# Designing a minibinder against a Nannocystis retropepsin-like aspartic protease

The target is a retropepsin-like aspartic protease from Nannocystis.

Target sequence: MNSRHGIAHPFTETAVSGFGALVQPLVHVQLRADPSRDWSLQIRALVDTGASITLIQRPYLRELGLDPERLGPPQSFASATGAATCHAARVDLRIGRRRQPDGPILSQRTVYFTDANLPVPILLGQRGVLDSLQLVHNNCGSSPSFRLNMP

Starting binder: PTVTEYDDGTVEITIPLEEVDLDDFANELMVEGYLVVIGRQNGRLRAIVIRGLDLYHAEVEVDDERRVVRLRYNTNQ

The predicted pose of the binder on its target:
């Protein structure tokens, strides 16, 4: 297998009233608390190179079988829409495409489960997640795509 | 798709089969303020329903005769 080419992810068109279609780097991520557990259902994630940390909608803690009271007190942070909180947890992530869950597996990375409103369920940020991957971005031409490879 | 809420806390969500692909690892739909995710895990159909900050694991029933999938959970689980 030539890992340098990874899995190609098409950009997803999102209609925005008054602006036509927007193209977003969406992937489908599965989570698990540790290797002894099954992978979650696939969850939409935005590849967000401008984000420092990975944020996940808090209800997904329950999908992973994690109890927020056992994760310690929530931490406060400023979100785009105001003050919010998060719980840090270590999880495995598997990054794939719809119907094709084969892709990079990142083991035991710290992510943050937030009550802030997110535009998608998961924002993949740099620390511990994107900084462990090679992103190849091709937005020119007739078939824009991106790849996320294990280095 | 439709949502039926019962007095005992049971919620039933009915989705036409043409709106999901049950061979996918995830189908994501918004139904009357309920975020529904249906997909396969280890060859088995699973569904979760998210409302606000709550997540529920729903039972999944495929009704081929009526061409729908039904999700059912109780808010007290």
């Amino acid at each position: 297998m030539n890992s340098r080419h990874g899995i190609a992810h098409p950009f997803t068109e999102t209609a925005v009233s008054g602006f036509g279609a927007l193209v977003q780097p969406l992937v489908h991520v599965q989570l698990r608390a540790d290797p002894s557990r099954d992978w979650s259902l696939q969850i939409r994630a935005l590849v967000d190179t401008g984000a420092s940390i990975t944020l996940i909608q808090r209800p997904y803690l329950r999908e992973l079988g994690l109890d927020p009271e056992r994760l310690g007190p929530p931490q406060s942070f400023a979100s785009a829409t105001g003050a919010a909180t998060c719980h840090a947890a270590r999880v495995d992530l598997r990054i794939g495409r719809r119907r094709q869950p084969d892709g990079p597996i990142l083991s035991q990375r710290t992510v943050y489960f937030t009550d802030a409103n997110l535009p998608v369920p998961i924002l993949l940020g740099q620390r511990g997640v994107l900084d462990s991957l090679q992103l190849v971005h091709n937005n020119c031409g007739s078939s824009p795509s991106f790849r996320l490879n294990m280095p | 798709p439709t949502v039926t809420e019962y007095d005992d806390g049971t919620v039933e969500i009915t989705i036409p089969l043409e709106e999901v692909d049950l061979d996918d690892f995830a189908n994501e739909l918004m139904v009357e303020g309920y975020l529904v995710v249906i997909g396969r895990q280890n060859g088995r159909l699973r569904a979760i329903v998210i409302r606000g900050l709550d997540l529920y694991h729903a039972e999944v029933e495929v009704d081929d005769e009526r061409r729908v999938v039904r999700l059912r959970y109780n808010t007290n689980q």

Every structure and binding outcome here is a computational prediction, not a laboratory measurement.

## The binder's loops and strand 6

Q: How does A26F, a mutation in a binder loop, compare with the starting design?

A: It ranks better and becomes the incumbent, the design on which the next variant is built. A26 touches only target Q42, whereas F26 lies against target H28, Q42 and R98 and forms a backbone hydrogen bond with R98. The ring probably covers surface that a methyl group cannot reach, outweighing the packing lost between binder D24 and target R99 and between binder F25 and target Q42.

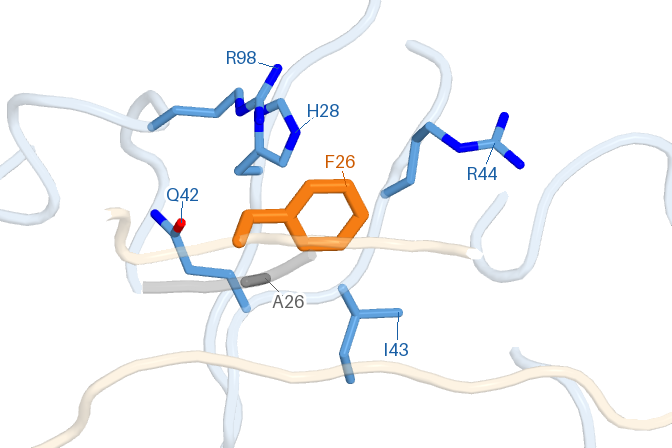
A26F, with the old side chain in gray, the new one in orange, and target H28, Q42, I43, R44 and R98 in blue. Only one of the repeated predictions is pictured each time, with dashes for its possible hydrogen bonds; the text follows the consensus of the predictions, so the two can differ.

Q: What does F25Y/L35K/N42R/D54E do?

A: The modelled interaction gets stronger, and all four mutations carry forward. Binder loop residue N42 only grazes target D38, but the longer, positive R42 packs against it and forms a salt bridge. Binder Y25 keeps target P101 and loses target R98, while binder K35 and E54 make only glancing contacts. The salt bridge is a plausible source of the gain, though no mutation is isolated.

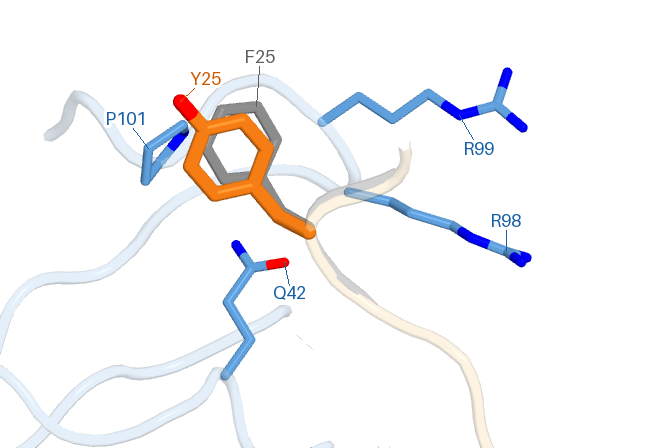
F25Y beside target Q42, R98, R99 and P101.

Q: How does L53N/H57F, in strand 6 and the loop before it, fare?

A: This pair is expected to enhance affinity and joins the incumbent. Binder F57 gives up histidine's hydrogen bond to target E63 and rests against both R62 and E63 of the target helix, whose side chains offer carbon surface as well as charge. Binder N53 loses leucine's contact with target D115 and just brushes target P59. Elsewhere, binder Y25 gains a backbone-to-backbone hydrogen bond with target R98, and binder Q77 settles against target R62. Either mutation could contribute.

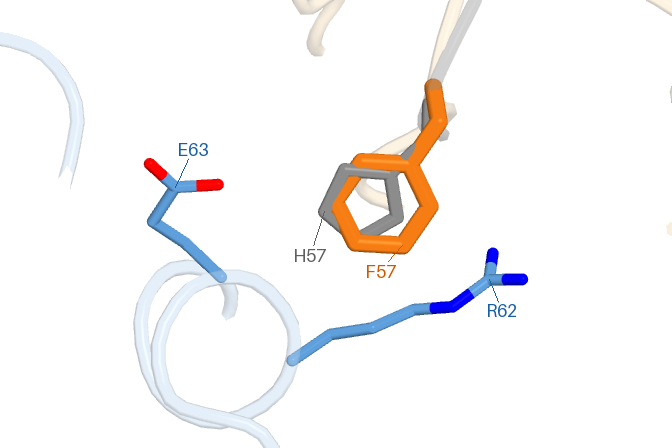
H57F beside target R62 and E63.

Q: What follows from Y34R/F57I, in strands 4 and 6?

A: The variant ranks worse, so the incumbent stays. Binder position 34 has no lasting target contact with either side chain. I57 loses the ring's hold on target R62 and E63, and the recently gained contacts of binder Y25 and Q77 disappear too. A shorter, branched side chain may fail to reach the helix, although Y34R could also matter.

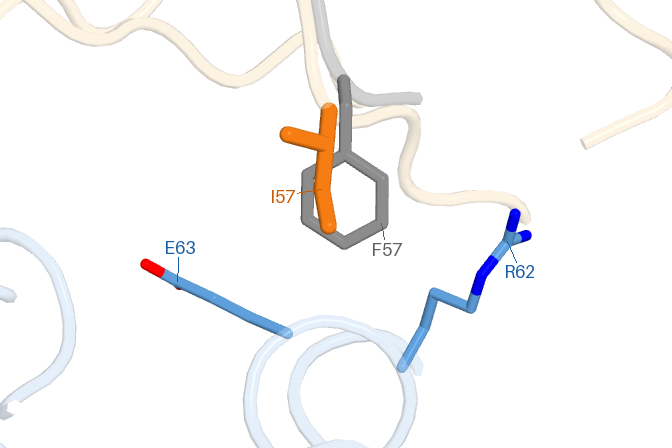
F57I with target R62 and E63.

## The central strands and target residues 38 to 44

Q: What is the effect of R40G in strand 4?

A: The predicted effect is strongly negative. Direct contacts do not explain it, since both arginine and glycine only skim target L41. However, neighbouring binder Q41 loses its packing against target D38 and its hydrogen bond to the backbone of target W39, while binder V37 gains contact with target L41. Glycine is flexible and a poor strand former, so it may loosen the structure that positions Q41.

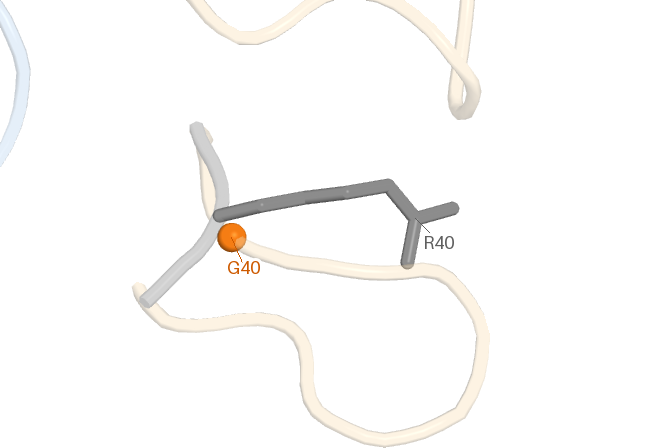
R40G, with no target residue near enough to be drawn.

Q: Where does Q41H/I50N, in strands 4 and 5, rank?

A: It ranks far worse, and the binder can no longer be placed reliably on the target. In the incumbent, Q41 engages target D38 and W39, and I50 rests on target Y60. Histidine may miss glutamine's hydrogen-bond geometry, and polar asparagine is a poor substitute for isoleucine against an aromatic ring. The two effects cannot be separated.

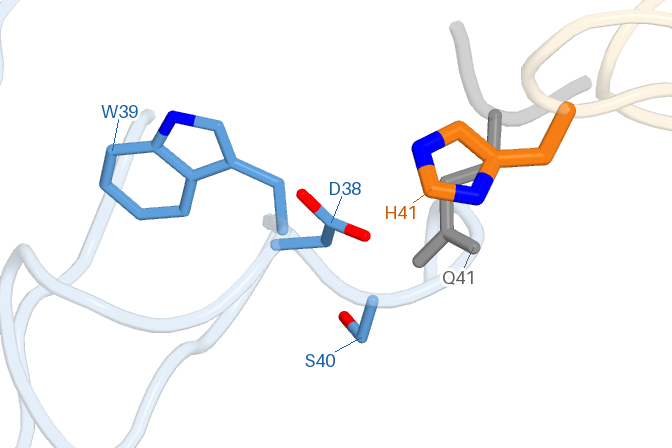
Q41H near target D38, W39 and S40.

Q: E28D/R46A shortens side chains in strands 3 and 5. What happens?

A: The modelled interaction gets weaker. Two salt bridges vanish, one from binder E28 to target R44 and one from binder R46 to target E63. D28 keeps its charge but hardly reaches its partner, and A46 retains little of arginine's packing against target L41. Binder V37 and Q41 pick up contact with that leucine without making up the loss. Reach appears to matter at one or both positions.

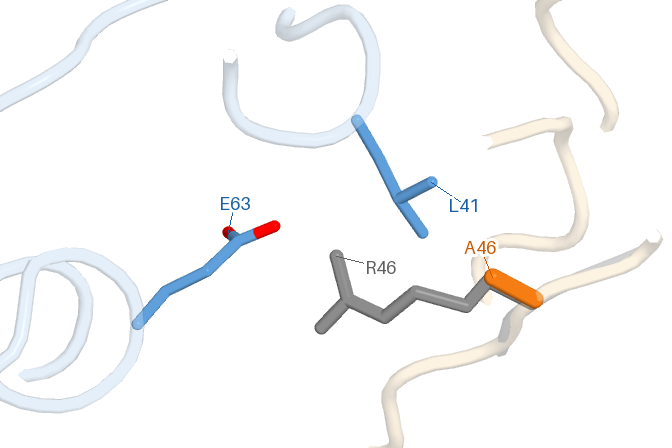
R46A with target L41 and E63.

## Facing the target helix

Q: What does L55K in strand 6 do on its own?

A: It is expected to reduce affinity sharply. Binder L55 nestles against target P59, Y60 and R62 and makes a backbone hydrogen bond with R62. With lysine, no dependable bound arrangement emerges. The likely reason is that this largely nonpolar patch suits leucine and poorly accommodates a charge, especially a positive one beside target R62.

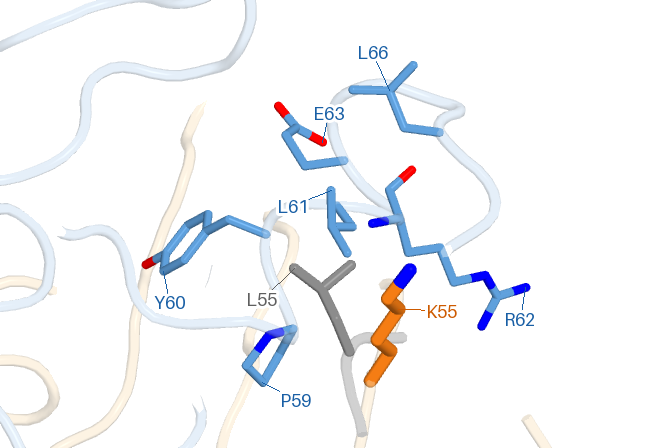
L55K laid onto the incumbent's pose, with target P59, Y60, L61, R62, E63 and L66.

Q: How does D21E/D23T/R46F/L55K compare with the incumbent?

A: It ranks far worse, and its contacts are too uncertain to describe. The mutations alter binder D21, which pairs with target R99, and remove the charge with which binder R46 pairs with target E63. Binder D23 has no stable contact to lose. L55K alone causes a large drop, so little can be learned about the other three.

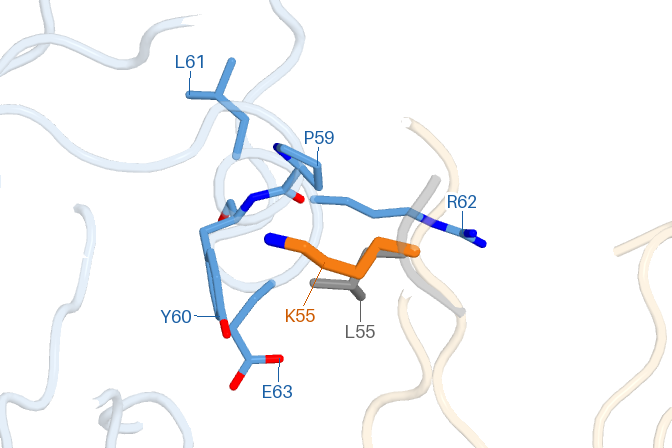
L55K in this variant, overlaid on the incumbent's pose beside target P59 through E63.

Q: What is the outcome of F57D?

A: The predicted effect is negative. A ring lying against target R62 and E63 gives way to a carboxylate close to the like charge of E63. Binder Q77 also stops packing against target R62, and binder Y25 loses its hydrogen bond to target R98. Repulsion probably contributes, but the decline with the earlier variant carrying neutral I57 suggests that lost ring packing matters too.

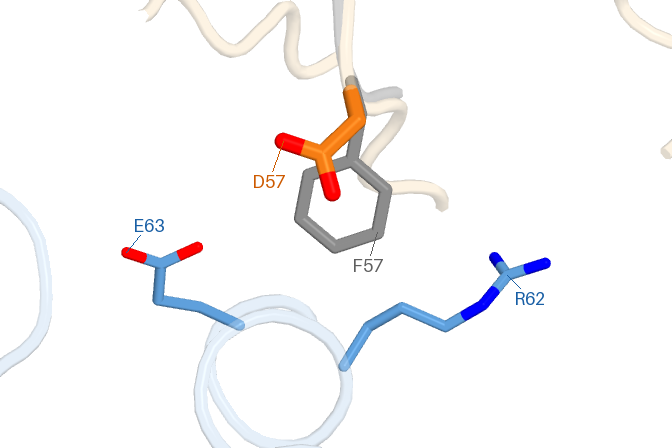
F57D next to target R62 and E63.

Q: N53D puts a negative charge in the loop before strand 6. How does it fare?

A: The ranking is about the same, and the incumbent keeps N53. Both side chains merely brush target P59, so this peripheral position seems to accept either an amide or an acid. Binder L55 loses its packing against target R62 at no evident cost.

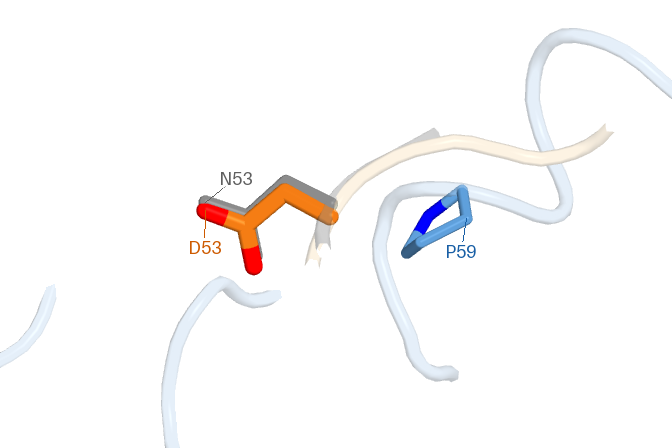
N53D beside target P59.

Q: What results from L55F/F57L, which swaps two hydrophobic side chains along strand 6?

A: The modelled interaction gets much weaker, with no trustworthy docking geometry. The incumbent sets leucine against target P59, Y60 and R62, and phenylalanine against target R62 and E63. The swap preserves composition, so the shape at each site apparently matters. F55 may be too bulky, L57 may cover too little, or both.

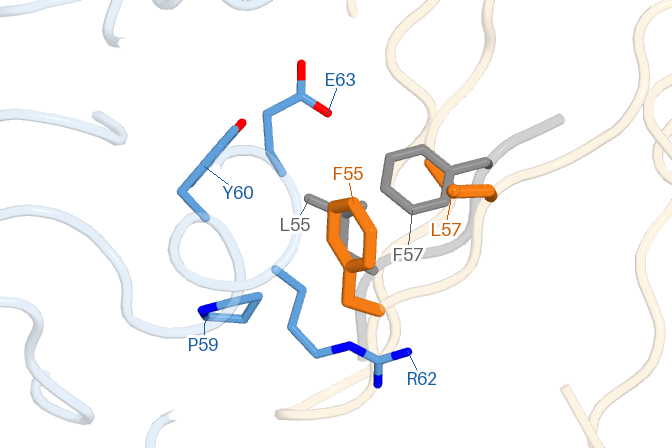
L55F/F57L with target P59, Y60, R62 and E63.

## Facing the target's arginine loop

Q: What does the loop variant Y25D/F26Y do?

A: Predicted affinity is essentially unchanged, and the variant is not adopted. Binder Y26 reproduces phenylalanine's contacts with target H28, Q42, R44 and R98, including the backbone hydrogen bond. Binder D25 only grazes target Q42 and R99, whereas Y25 packs against those two, R98 and P101. Position 25 may contribute less than its contacts suggest, or Y26 or the added negative charge near the target arginines may compensate.

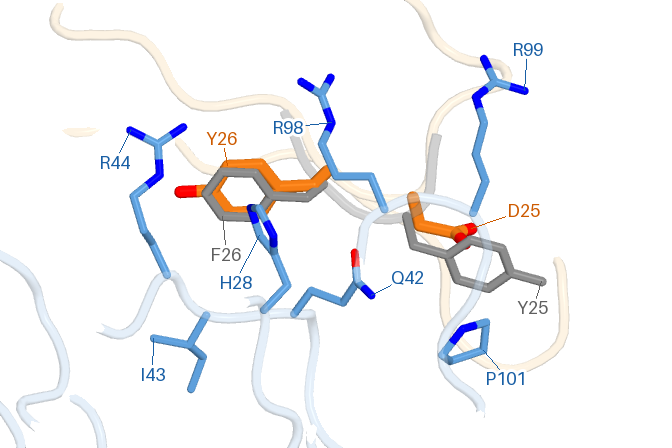
Y25D/F26Y among target H28, Q42, R44, R98, R99 and P101.

Q: D24N removes a charge from the same loop. What is the result?

A: The predicted effect is neutral, and D24 stays. Its salt bridge with target R98 is lost, but N24 packs against both target R98 and R99 and hydrogen-bonds to R99. One polar interaction appears to stand in for another.

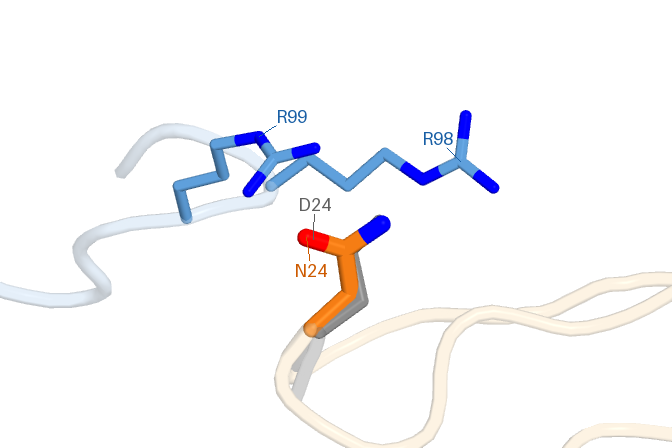
D24N beside target R98 and R99.

## Strand 6 and its surroundings

Q: How does K35E/L55K, which includes a charge reversal in strand 4, rank?

A: It ranks far worse and has no well-defined binding mode. Binder K35 makes only slight contact with target P121 in the incumbent, whereas L55 sits against the target helix. The outcome resembles that of L55K alone, so offsetting the added positive charge at position 35 brings no rescue.

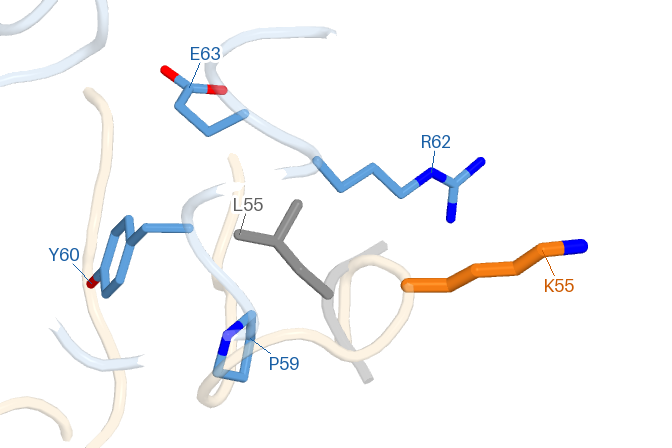
L55K in this variant, superimposed on the incumbent's pose with target P59, Y60, R62 and E63.

Q: What is predicted for R46K/L55R, in strands 5 and 6?

A: The pair is expected to reduce affinity greatly, and the binder's placement becomes uncertain. K46 keeps the charge that arginine offers target E63, though with less reach. R55 puts a charge where leucine meets target P59, Y60 and R62. By analogy with L55K it is the likelier cause, but neither mutation is tested alone.

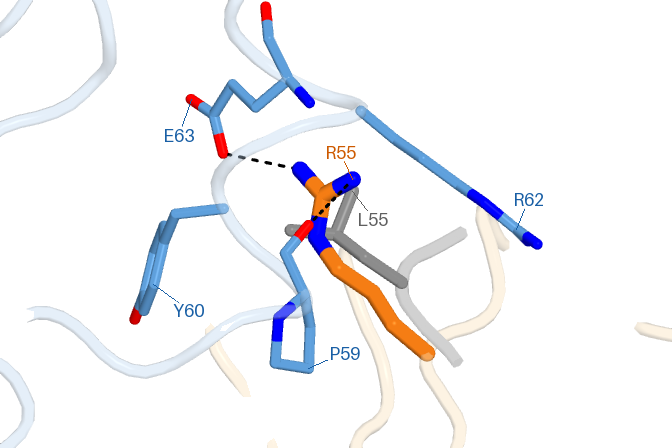
L55R with target P59, Y60, R62 and E63.

Q: E28Y/G52W/N53T/Q77W changes strand 3, a loop and the C-terminus. What happens?

A: The modelled interaction becomes far weaker, leaving no reliable new contacts to inspect. Tyrosine cannot keep the salt bridge from binder E28 to target R44, and tryptophan replaces the Q77 amide that hydrogen-bonds to target R62. Binder G52 and N53 have little or no target contact, but bulky or branched residues could strain their loop. Any of these changes may contribute.

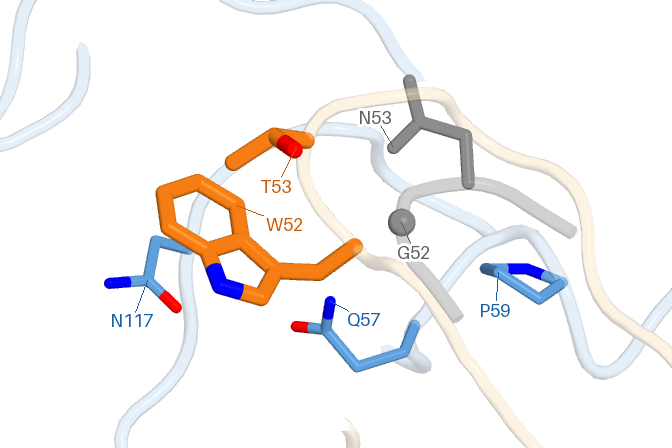
G52W/N53T near target Q57, P59 and N117.

Q: How does Y25M/K35E/L55V/F57L fare?

A: The predicted effect is large and negative, with no convincing placement of the binder. The variant removes the rings that meet the target's R98 loop and its R62 and E63, and reverses a peripheral charge. Valine keeps binder position 55 hydrophobic but may be too short to span target P59, Y60 and R62. With four simultaneous mutations, the cause remains open.

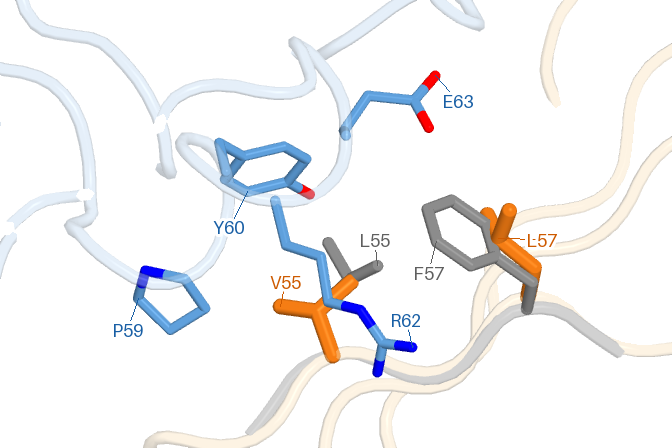
L55V/F57L laid onto the incumbent's pose, with target P59, Y60, R62 and E63.

## The whole interface

The best design is F25Y/A26F/L35K/N42R/L53N/D54E/H57F. It ranks far better than the starting binder, and its interface is predicted with confidence.

Final binder: PTVTEYDDGTVEITIPLEEVDLDDYFNELMVEGYKVVIGRQRGRLRAIVIRGNELYFAEVEVDDERRVVRLRYNTNQ

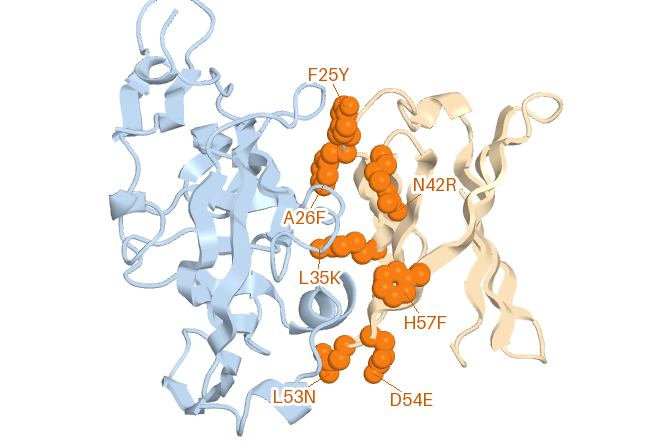
The final complex, with the target in pale blue, the binder in pale orange and the side chains that differ from the start as orange spheres.

Against the target helix, the predictions favor hydrophobic side chains of particular shapes: leucine at binder position 55, meeting target P59, Y60 and R62, and phenylalanine at 57, meeting target R62 and E63. Binder I50 and Q77 add contacts with the same helix. Every variant that replaces L55 ranks far worse, though only lysine is tested alone. Across the interface, binder position 26 favors phenylalanine, with tyrosine apparently acceptable, to cover target H28, Q42, R44 and R98.

Between these patches, the favored design uses long polar side chains. Binder E28 pairs with target R44, binder R42 with target D38, and binder R46 with target E63, while binder Q41 hydrogen-bonds to the backbone of target W39. The evidence for each comes from combined mutations. Binder positions 24, 25 and 53 tolerate some polar substitutions.

The predictions argue against a positive charge at binder position 55, an acid at 57, exchanging the side chains of those two positions, and shortening E28 and R46 together. They also disfavor glycine at strand position 40, even though that residue scarcely meets the target.